Mutations in an antibody Fv against an HPt domain-containing protein from Cytophagales

Target sequence: MYQLISPQTIIQYFGDDDKEMLQEMVQIILDTNLNDLKHLHPHYEEKDFSSIKKKCHKAKPSMSYVGAVETRKLLEKIESDLENSRPTYEVLLEHIHIIDKELKHFLDNL

Starting Fv: VH: QVQLQESGPGLVKPSQTLSLTCSFSGFSLTSKIYIEGWIRQPSGKGLEWLAHILGGGYTRYNPSLKSRLTISKDTSKNQVSLKITSVTAADTAVYFCAHFDFEEPEKSYWGQGTLVTVSS VL: DIQMTQSTSSLSASVGDRVTITCRASQSLNGILNWYQQKPGKAVKLLIYYASSLQSGVPSRFSGSGSGTDYTLTISSLQQEDFATYFCQQLAALQVTFGQGTKLEIK

This is the structural model for those sequences.
């Protein structure tokens, strides 16, 4: 049903006894981490690896909270070799688009 | 410089309400990714989490104590408060406030703690 | 609720020893586990976050490892200043649970 995220993991970390709180926590991940990761191309063009590292670092907890283990591994790979990470970022970007759709579907079925 | 300072009564009589305040300096409590909380430690014992308040105002409580706890945040005063009703000697402890960043757990800050003794 | 167990409440070792402190969770944590140090009369200090990430300013002799339900804190060469109590900590349902603590005593 879900390819990259885990509803069970989301509920483990955020609980399901307050659906408004759960919705807000997932929405924060959509609005901040996923949005940041969608827009790293300018940083690669400017060789601003500090910004890339910062945004990947901040997204790692959120990928764990939603159960996106494979996506978290991509973030770790990018951070381990920032200067050569552009091909890995293109794979990450595919994951981010899928996770975005999956999280929105999760929120719609609460 | 980020600082957290607990303020409390020192001594409280059994059956009364214990009120604690944590004052923050060096940053504002306005972000939705911030989590503030209270932890206590009885003498010679481990750490016991009491409550959290999240950036959206949502609260979480230790289930074994939930009926006696109220946590609140006042962003205009940059303060977080905890009330514990109907205290007993078992509530004697050092009380810590703490701040956590949901996206950057390495940015966690703790106060120095304040001792509260519950005695008749 | 996720329960955290530190089965060893007290551990004695000599300066220079390699020390390992363990923590077990009742359910998988997916790597979100922290380690804290507390010295007598002092504030609680974060050592390790995300099971294995070293906090800034913490000596490199400290390391963390583990996944799923089993986690360890290792001090590769114990120093006199490492006398303290060590706690593991997790977050589930936005509720925090600490292990009971392991007191490290230096012979």
């Amino acid at each position: 049903m879900y390819q990259l995220i885990s509803p069970q993991t989301i509920i483990q970390y955020f609980g399901d006894d307050d659906k408004e709180m759960l919705q807000e926590m997932v929405q924060i991940i959509l609005d901040t981490n996923l949005n940041d990761l969608k827009h790293l191309h300018p940083h690669y063009e400017e060789k601003d690896f500090s910004s890339i590292k910062k945004k990947c670092h901040k997204a790692k907890p959120s990928m764990s909270y939603v159960g996106a283990v494979e996506t978290r591994k991509l973030l770790e790979k990018i951070e381990s070799d920032l200067e050569n990470s552009r091909p890995t970022y293109e794979v990450l970007l595919e994951h981010i688009h899928i996770i975005d759709k999956e999280l929105k579907h999760f929120l719609d079925n609460l | 410089q980020v600082q957290l300072q607990e303020s409390g009564p020192g001594l409280v009589k059994p059956s009364q309400t214990l009120s604690l305040t944590c004052s923050f300096s060096g940053f504002s409590l306005t972000s939705k990714i911030y989590i503030e909380g209270w932890i206590r430690q009885p003498s010679g014992k481990g750490l016991e989490w009491l409550a959290h308040i999240l950036g959206g105002g949502y609260t979480r409580y230790n289930p074994s104590l939930k009926s006696r706890l109220t946590i609140s945040k006042d962003t205009s005063k940059n303060q977080v408060s905890l009330k514990i009703t109907s205290v007993t000697a078992a509530d004697t402890a050092v009380y810590f406030c703490a701040h956590f960043d949901f996206e950057e757990p390495e940015k966690s800050y703790w106060g120095q703690g304040t001792l509260v003794t519950v005695s008749s | 609720d996720i329960q955290m167990t530190q089965s060893t409440s007290s551990l004695s070792a000599s300066v220079g020893d390699r020390v390992t402190i363990t923590c077990r969770a009742s359910q998988s944590l997916n790597g979100i586990l922290n380690w804290y140090q507390q010295k007598p009369g002092k504030a609680v200090k974060l050592l390790i976050y995300y099971a294995s990430s070293l906090q800034s300013g913490v000596p490199s002799r400290f390391s963390g490892s583990g996944s799923g339900t089993d986690y360890t804190l290792t001090i590769s060469s114990l120093q006199q200043e490492d006398f303290a109590t060590y706690f593991c900590q997790q977050l589930a349902a936005l509720q925090v649970t600490f292990g009971q603590g392991t007191k490290l005593e230096i012979k």

The site was mostly helical. The heavy chain faced a hydrophobic patch around Met21, Met25 and Ile28, flanked by Asp17, Glu24 and Lys58, while the light chain covered Gln12, Tyr13, Pro61, Ser64 and Tyr65. Target residues carry no prefix; antibody residues are marked H: or L: and numbered sequentially along each chain. All structures were computed rather than measured, so every effect on binding is a prediction.

Round 1, H:E103W + L:Y50W, scored below the starting sequence. In CDR-H3, H:Glu103 had formed a salt bridge with Lys58 and hydrogen bonds to Thr32 and Asn33. Tryptophan exchanged these for packing against Met25, Ile28, Ile29 and Ser62, perhaps a poor trade. In CDR-L2, L:Trp50 simply kept the tyrosine's contact with Pro61.

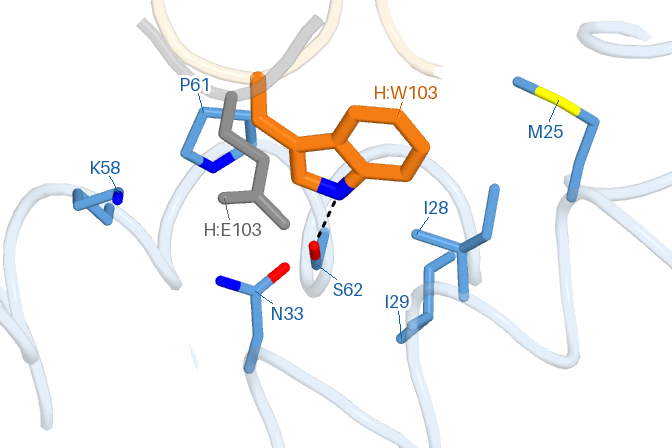
H:E103W near Met25, Ile28, Asn33 and Lys58, with the old side chain gray, the new one orange and target residues blue. Here and below, any dashes link polar atoms that lie close in one sampled model; only those that persist from model to model count as bonds in the text.

In round 2, the predicted effect of H:Y58N + L:Y50W was negative. H:Tyr58 in CDR-H2 had lain across Glu20, Met21 and Glu24. The smaller asparagine preserved a hydrogen bond to Glu24 but packed only against Met21, and H:Lys32 lost its salt bridge to Glu24. L:Trp50 now reached Arg72 as well as Pro61.

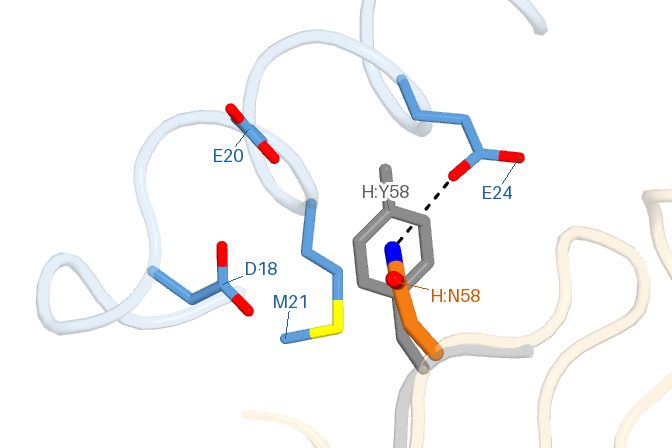
H:Y58N beside Glu20, Met21 and Glu24.

Round 3 tried H:E103D + L:A92E, which was far inferior by the score. The shorter H:Asp103 still paired with Lys58 but sat near Asp36, a likely repulsion. In CDR-L3, L:Glu92 packed against Tyr13 and hydrogen-bonded to Tyr65, where alanine had made little contact. The pose shifted, and Glu24 lost its bonds to H:Lys32 and H:Tyr58.

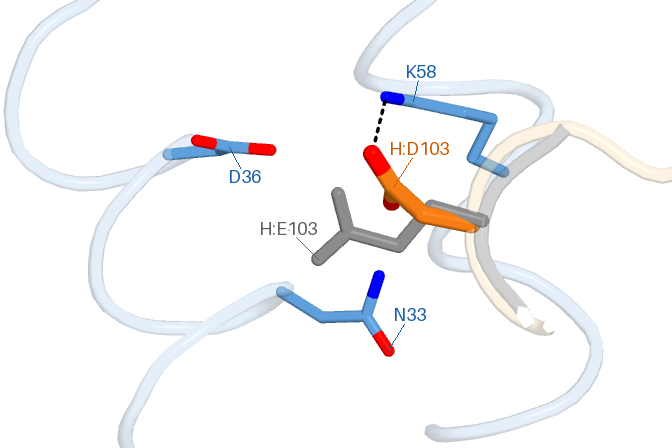
H:E103D near Asn33, Asp36 and Lys58, with the old binder laid onto the new pose.

Round 4, H:I33M + L:G31D, scored far above the start and became the parent sequence. In CDR-H1, methionine rested on Ile28, which isoleucine had only grazed. In CDR-L1, aspartate formed a salt bridge with Arg72 where glycine had made no lasting contact, and neighboring L:Asn30 engaged Ser64. Longer hydrophobic reach and charge pairing could both have contributed.

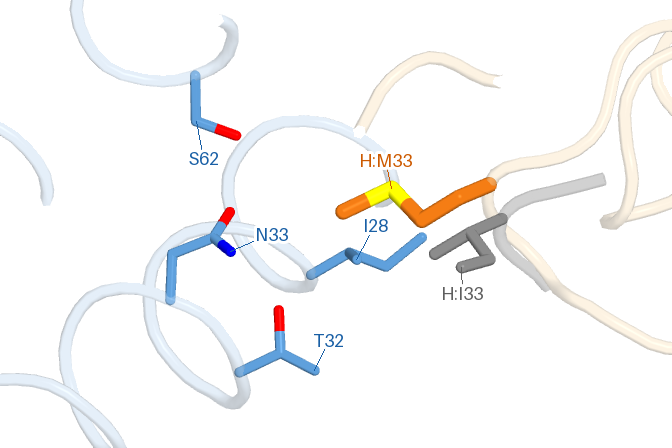
H:I33M with Ile28, Thr32, Asn33 and Ser62.

L:L29G + L:Y50P, in round 5, scored below the new parent sequence. By then L:Tyr50 was packing against Lys60, Pro61, Ser64 and Arg72 and hydrogen-bonding to Ser64 and the Lys60 backbone. Proline, lacking the aromatic ring and hydroxyl, kept none of this. L:Gly29 lost the backbone hydrogen bond to Tyr13, possibly because the loop loosened.

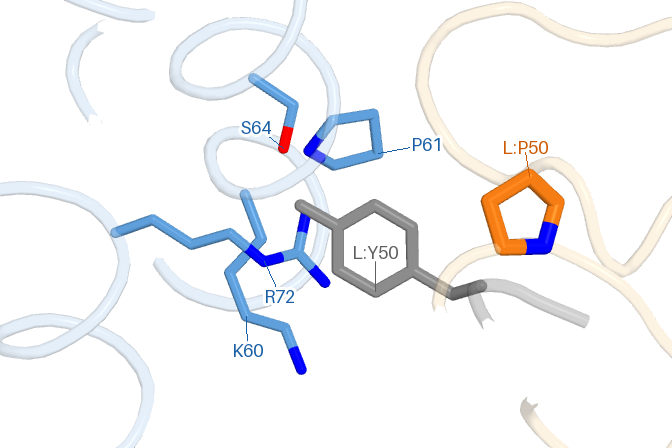
L:Y50P facing Lys60, Pro61, Ser64 and Arg72.

Round 6 combined L:Y49H + L:A93L, with a negative predicted effect. Framework position L:49 went from a glancing contact with His57 to no stable one. L:Leu93 retained alanine's contacts with Tyr13 and Phe14 and extended to Met25, but H:Phe102 lost Met25, suggesting that one contact merely displaced another.

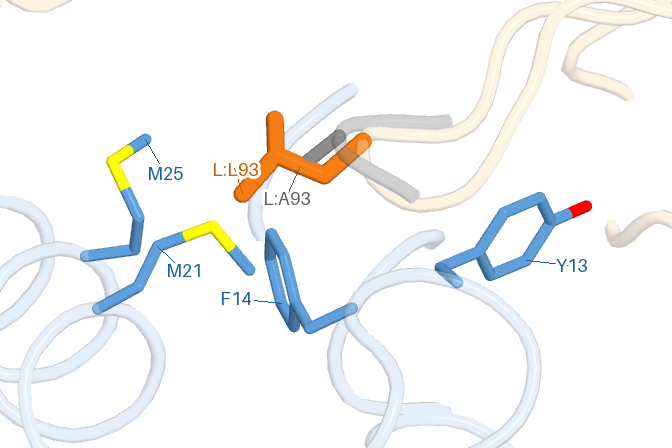
L:A93L among Tyr13, Phe14, Met21 and Met25.

For H:E104D + L:Y50R in round 7, the predicted effect was strongly negative. H:Asp104 turned packing against Lys58 into a salt bridge, although H:Glu106 lost its hydrogen bond to His57. L:Arg50 gave up the tyrosine's network and brought a positive charge close to Arg72, probably a mismatch for this basic surface.

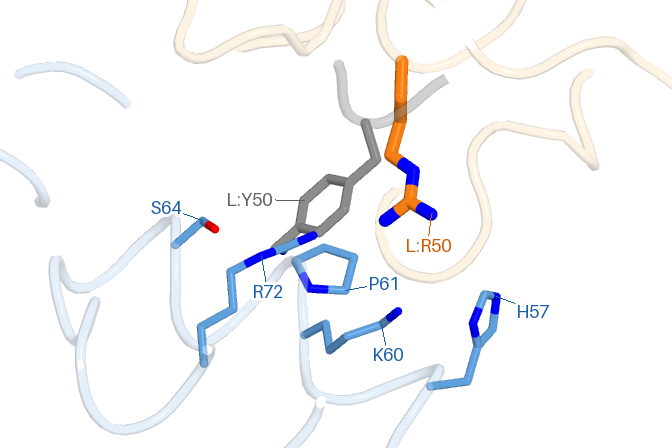
L:Y50R near His57, Lys60, Ser64 and Arg72.

Round 8, H:E103T + L:I32L, was inferior by the score. Threonine, short and uncharged, only brushed Asn33 and Lys58, both of which glutamate had engaged. In CDR-L1, L:Leu32 added Pro61 to isoleucine's contacts with Tyr13, Ser64 and Tyr65, while nearby backbone hydrogen bonds rearranged.

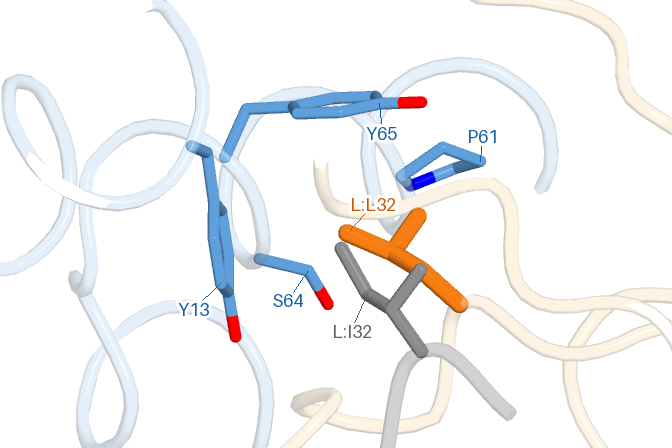
L:I32L against Tyr13, Pro61, Ser64 and Tyr65.

Round 9 introduced H:M33L + H:F102L, which was superior by the score and became the parent sequence. Methionine had packed against Ile28 alone, whereas branched H:Leu33 met Met25, Ile28 and Ile29. H:Leu102 gave up phenylalanine's contact with Met25, stayed against Tyr65 and gained a backbone hydrogen bond to it. Together the leucines may have fitted the hydrophobic patch more closely. H:Thr30 and H:Glu103 also gained hydrogen bonds, to Lys58 and Ser62 respectively.

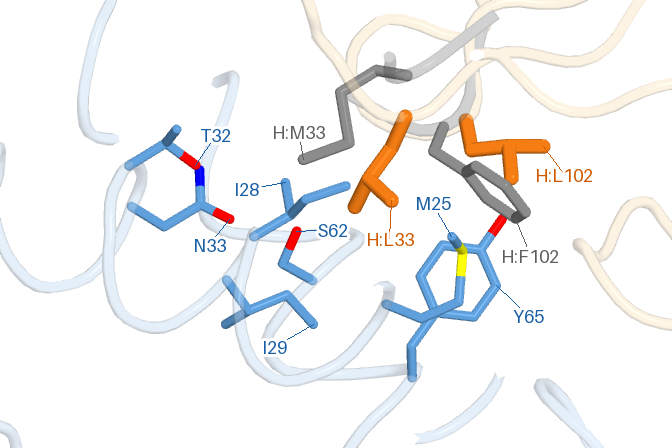
H:M33L + H:F102L with Met25, Ile28, Ile29 and Tyr65.

In round 10, L:I32L + L:A92G scored about level with the parent sequence and was not kept. Leucine touched the same residues as isoleucine. Glycine gave up alanine's packing against Tyr13, and L:Leu91 lost its backbone hydrogen bond to Tyr65, perhaps offset by one regained between L:Ala93 and Tyr13.

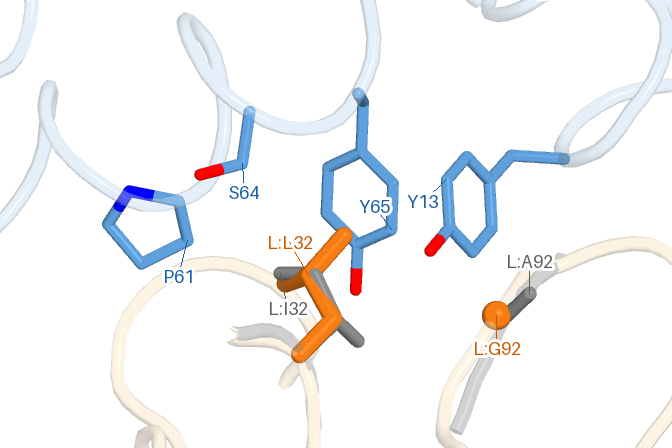
L:I32L + L:A92G beside Tyr13, Pro61, Ser64 and Tyr65.

Round 11, H:P105L + L:L29I, had a roughly neutral predicted effect, so the parent sequence stood. H:Leu105 only skimmed Pro61, against which proline had packed. L:Ile29 retained the hydrogen bond to Tyr13, a backbone interaction that a similar side chain could plausibly support.

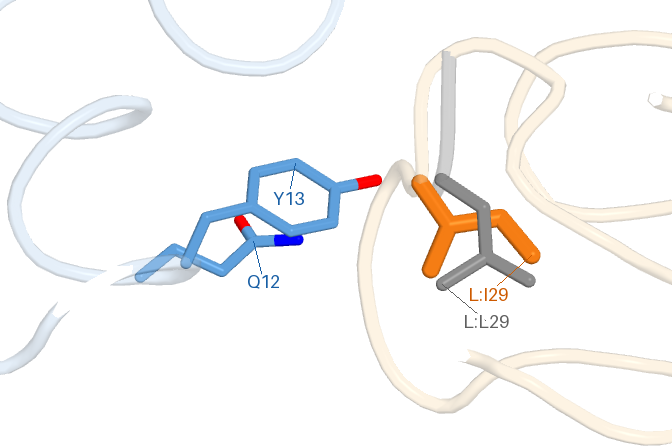
L:L29I next to Gln12 and Tyr13.

With H:R60V + L:L29M, round 12 scored below the parent sequence. H:Arg60 in CDR-H2 had paired with Asp17 and lain against Met21; valine had neither the charge nor the length to do so. L:Met29 kept the backbone bond to Tyr13, while H:Leu102 lost its own to Tyr65.

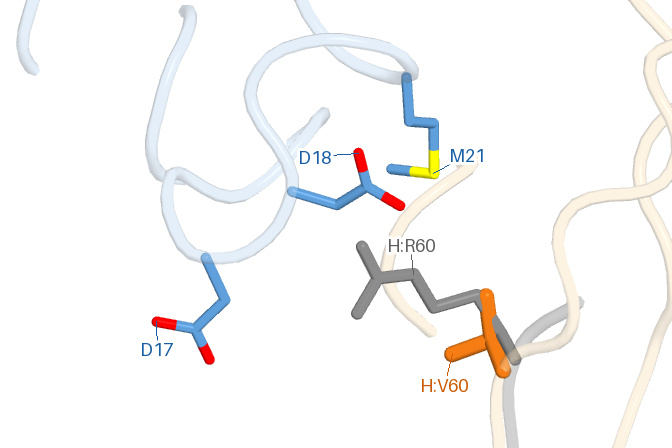
H:R60V near Asp17, Asp18 and Met21.

Round 13 brought H:L54D + L:N30H, and the predicted effect was negative. H:Leu54 had covered Met21 and Met25. Aspartate kept only Met25 and placed a probably repulsive charge near Glu24, which lost its hydrogen bond to H:Tyr58. L:His30 stayed against Ser64 and gained a backbone bond to Arg72, but lacked asparagine's side-chain bond to the Ser64 backbone.

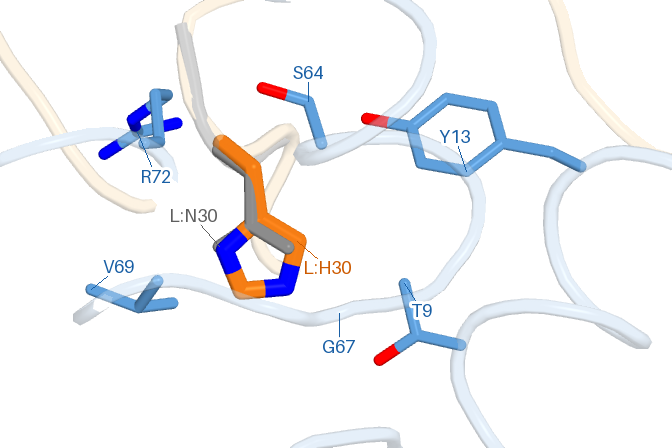
L:N30H with Tyr13, Ser64, Gly67 and Arg72.

In round 14, H:L33I + L:I32Y scored far below the parent sequence. Returning H:33 to isoleucine dropped Met25 and Ile29, leaving only Ile28. L:Tyr32 retained Tyr13 but lost Pro61, Ser64 and Tyr65, suggesting that the ring did not fit where isoleucine had sat.

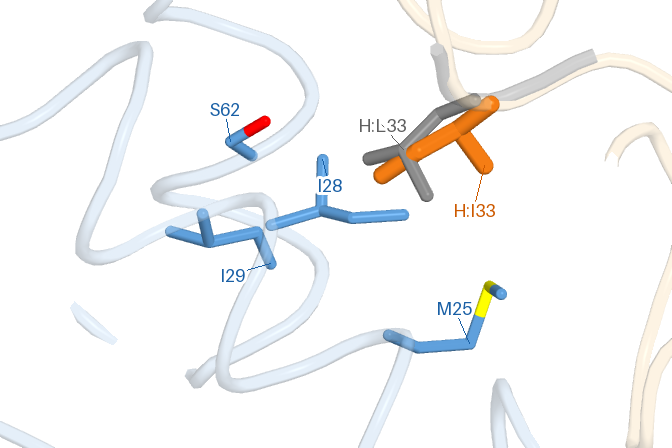
H:L33I facing Met25, Ile28 and Ile29.

Round 15, H:K32M + L:Y50H, was far inferior by the score. H:Met32 added Glu24 to lysine's packing against Ile28. L:His50 touched Pro61 and Tyr65 but lost Lys60, Ser64 and Arg72, probably for want of tyrosine's reach and hydroxyl. Heavy-chain packing against Met25 and Ile29 also thinned.

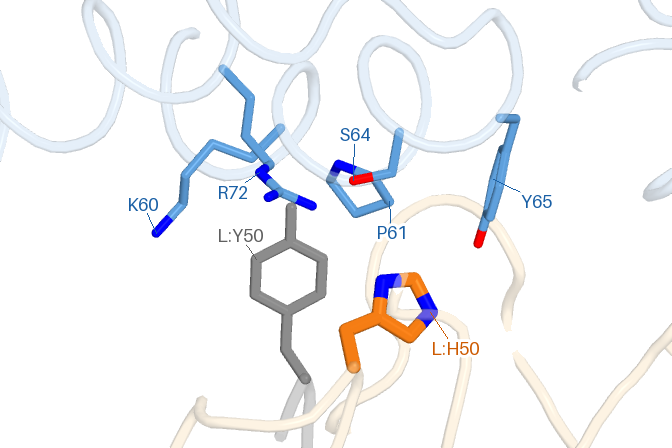
L:Y50H among Lys60, Pro61, Ser64, Tyr65 and Arg72.

The best design was the parent sequence from round 9, which differed from the start by H:I33L + H:F102L + L:G31D. It scored far above the start, and its interface was modeled with confidence.

Final Fv: VH: QVQLQESGPGLVKPSQTLSLTCSFSGFSLTSKLYIEGWIRQPSGKGLEWLAHILGGGYTRYNPSLKSRLTISKDTSKNQVSLKITSVTAADTAVYFCAHFDLEEPEKSYWGQGTLVTVSS VL: DIQMTQSTSSLSASVGDRVTITCRASQSLNDILNWYQQKPGKAVKLLIYYASSLQSGVPSRFSGSGSGTDYTLTISSLQQEDFATYFCQQLAALQVTFGQGTKLEIK

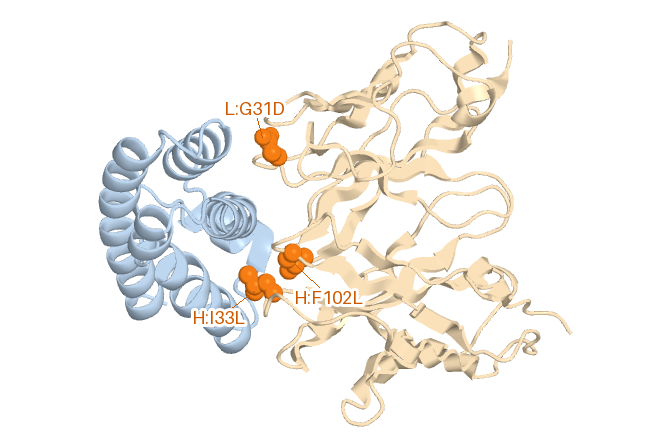
The final complex, with the target pale blue, the Fv pale orange and the side chains of H:I33L + H:F102L + L:G31D as orange spheres.

The predictions favored a hydrophobic center with matched charges around it, although mutations came in pairs and individual contributions remain inferences. The center called for leucines at H:33, H:54 and H:102, covering Met21, Met25, Ile28, Ile29 and Tyr65, and for isoleucine or leucine at L:32. Tyrosines at L:50 and H:58 supplied both broad packing and hydrogen bonds. At the rim, the favored partners were L:Asp31 for Arg72, H:Arg60 for Asp17, and H:Glu103 for Asn33, Lys58 and Ser62, while light-chain backbone held Gln12 and Tyr13. The predictions argued against replacing either tyrosine or H:Glu103, putting a bulky ring at L:32, and placing like charges beside Glu24, Asp36 or Arg72.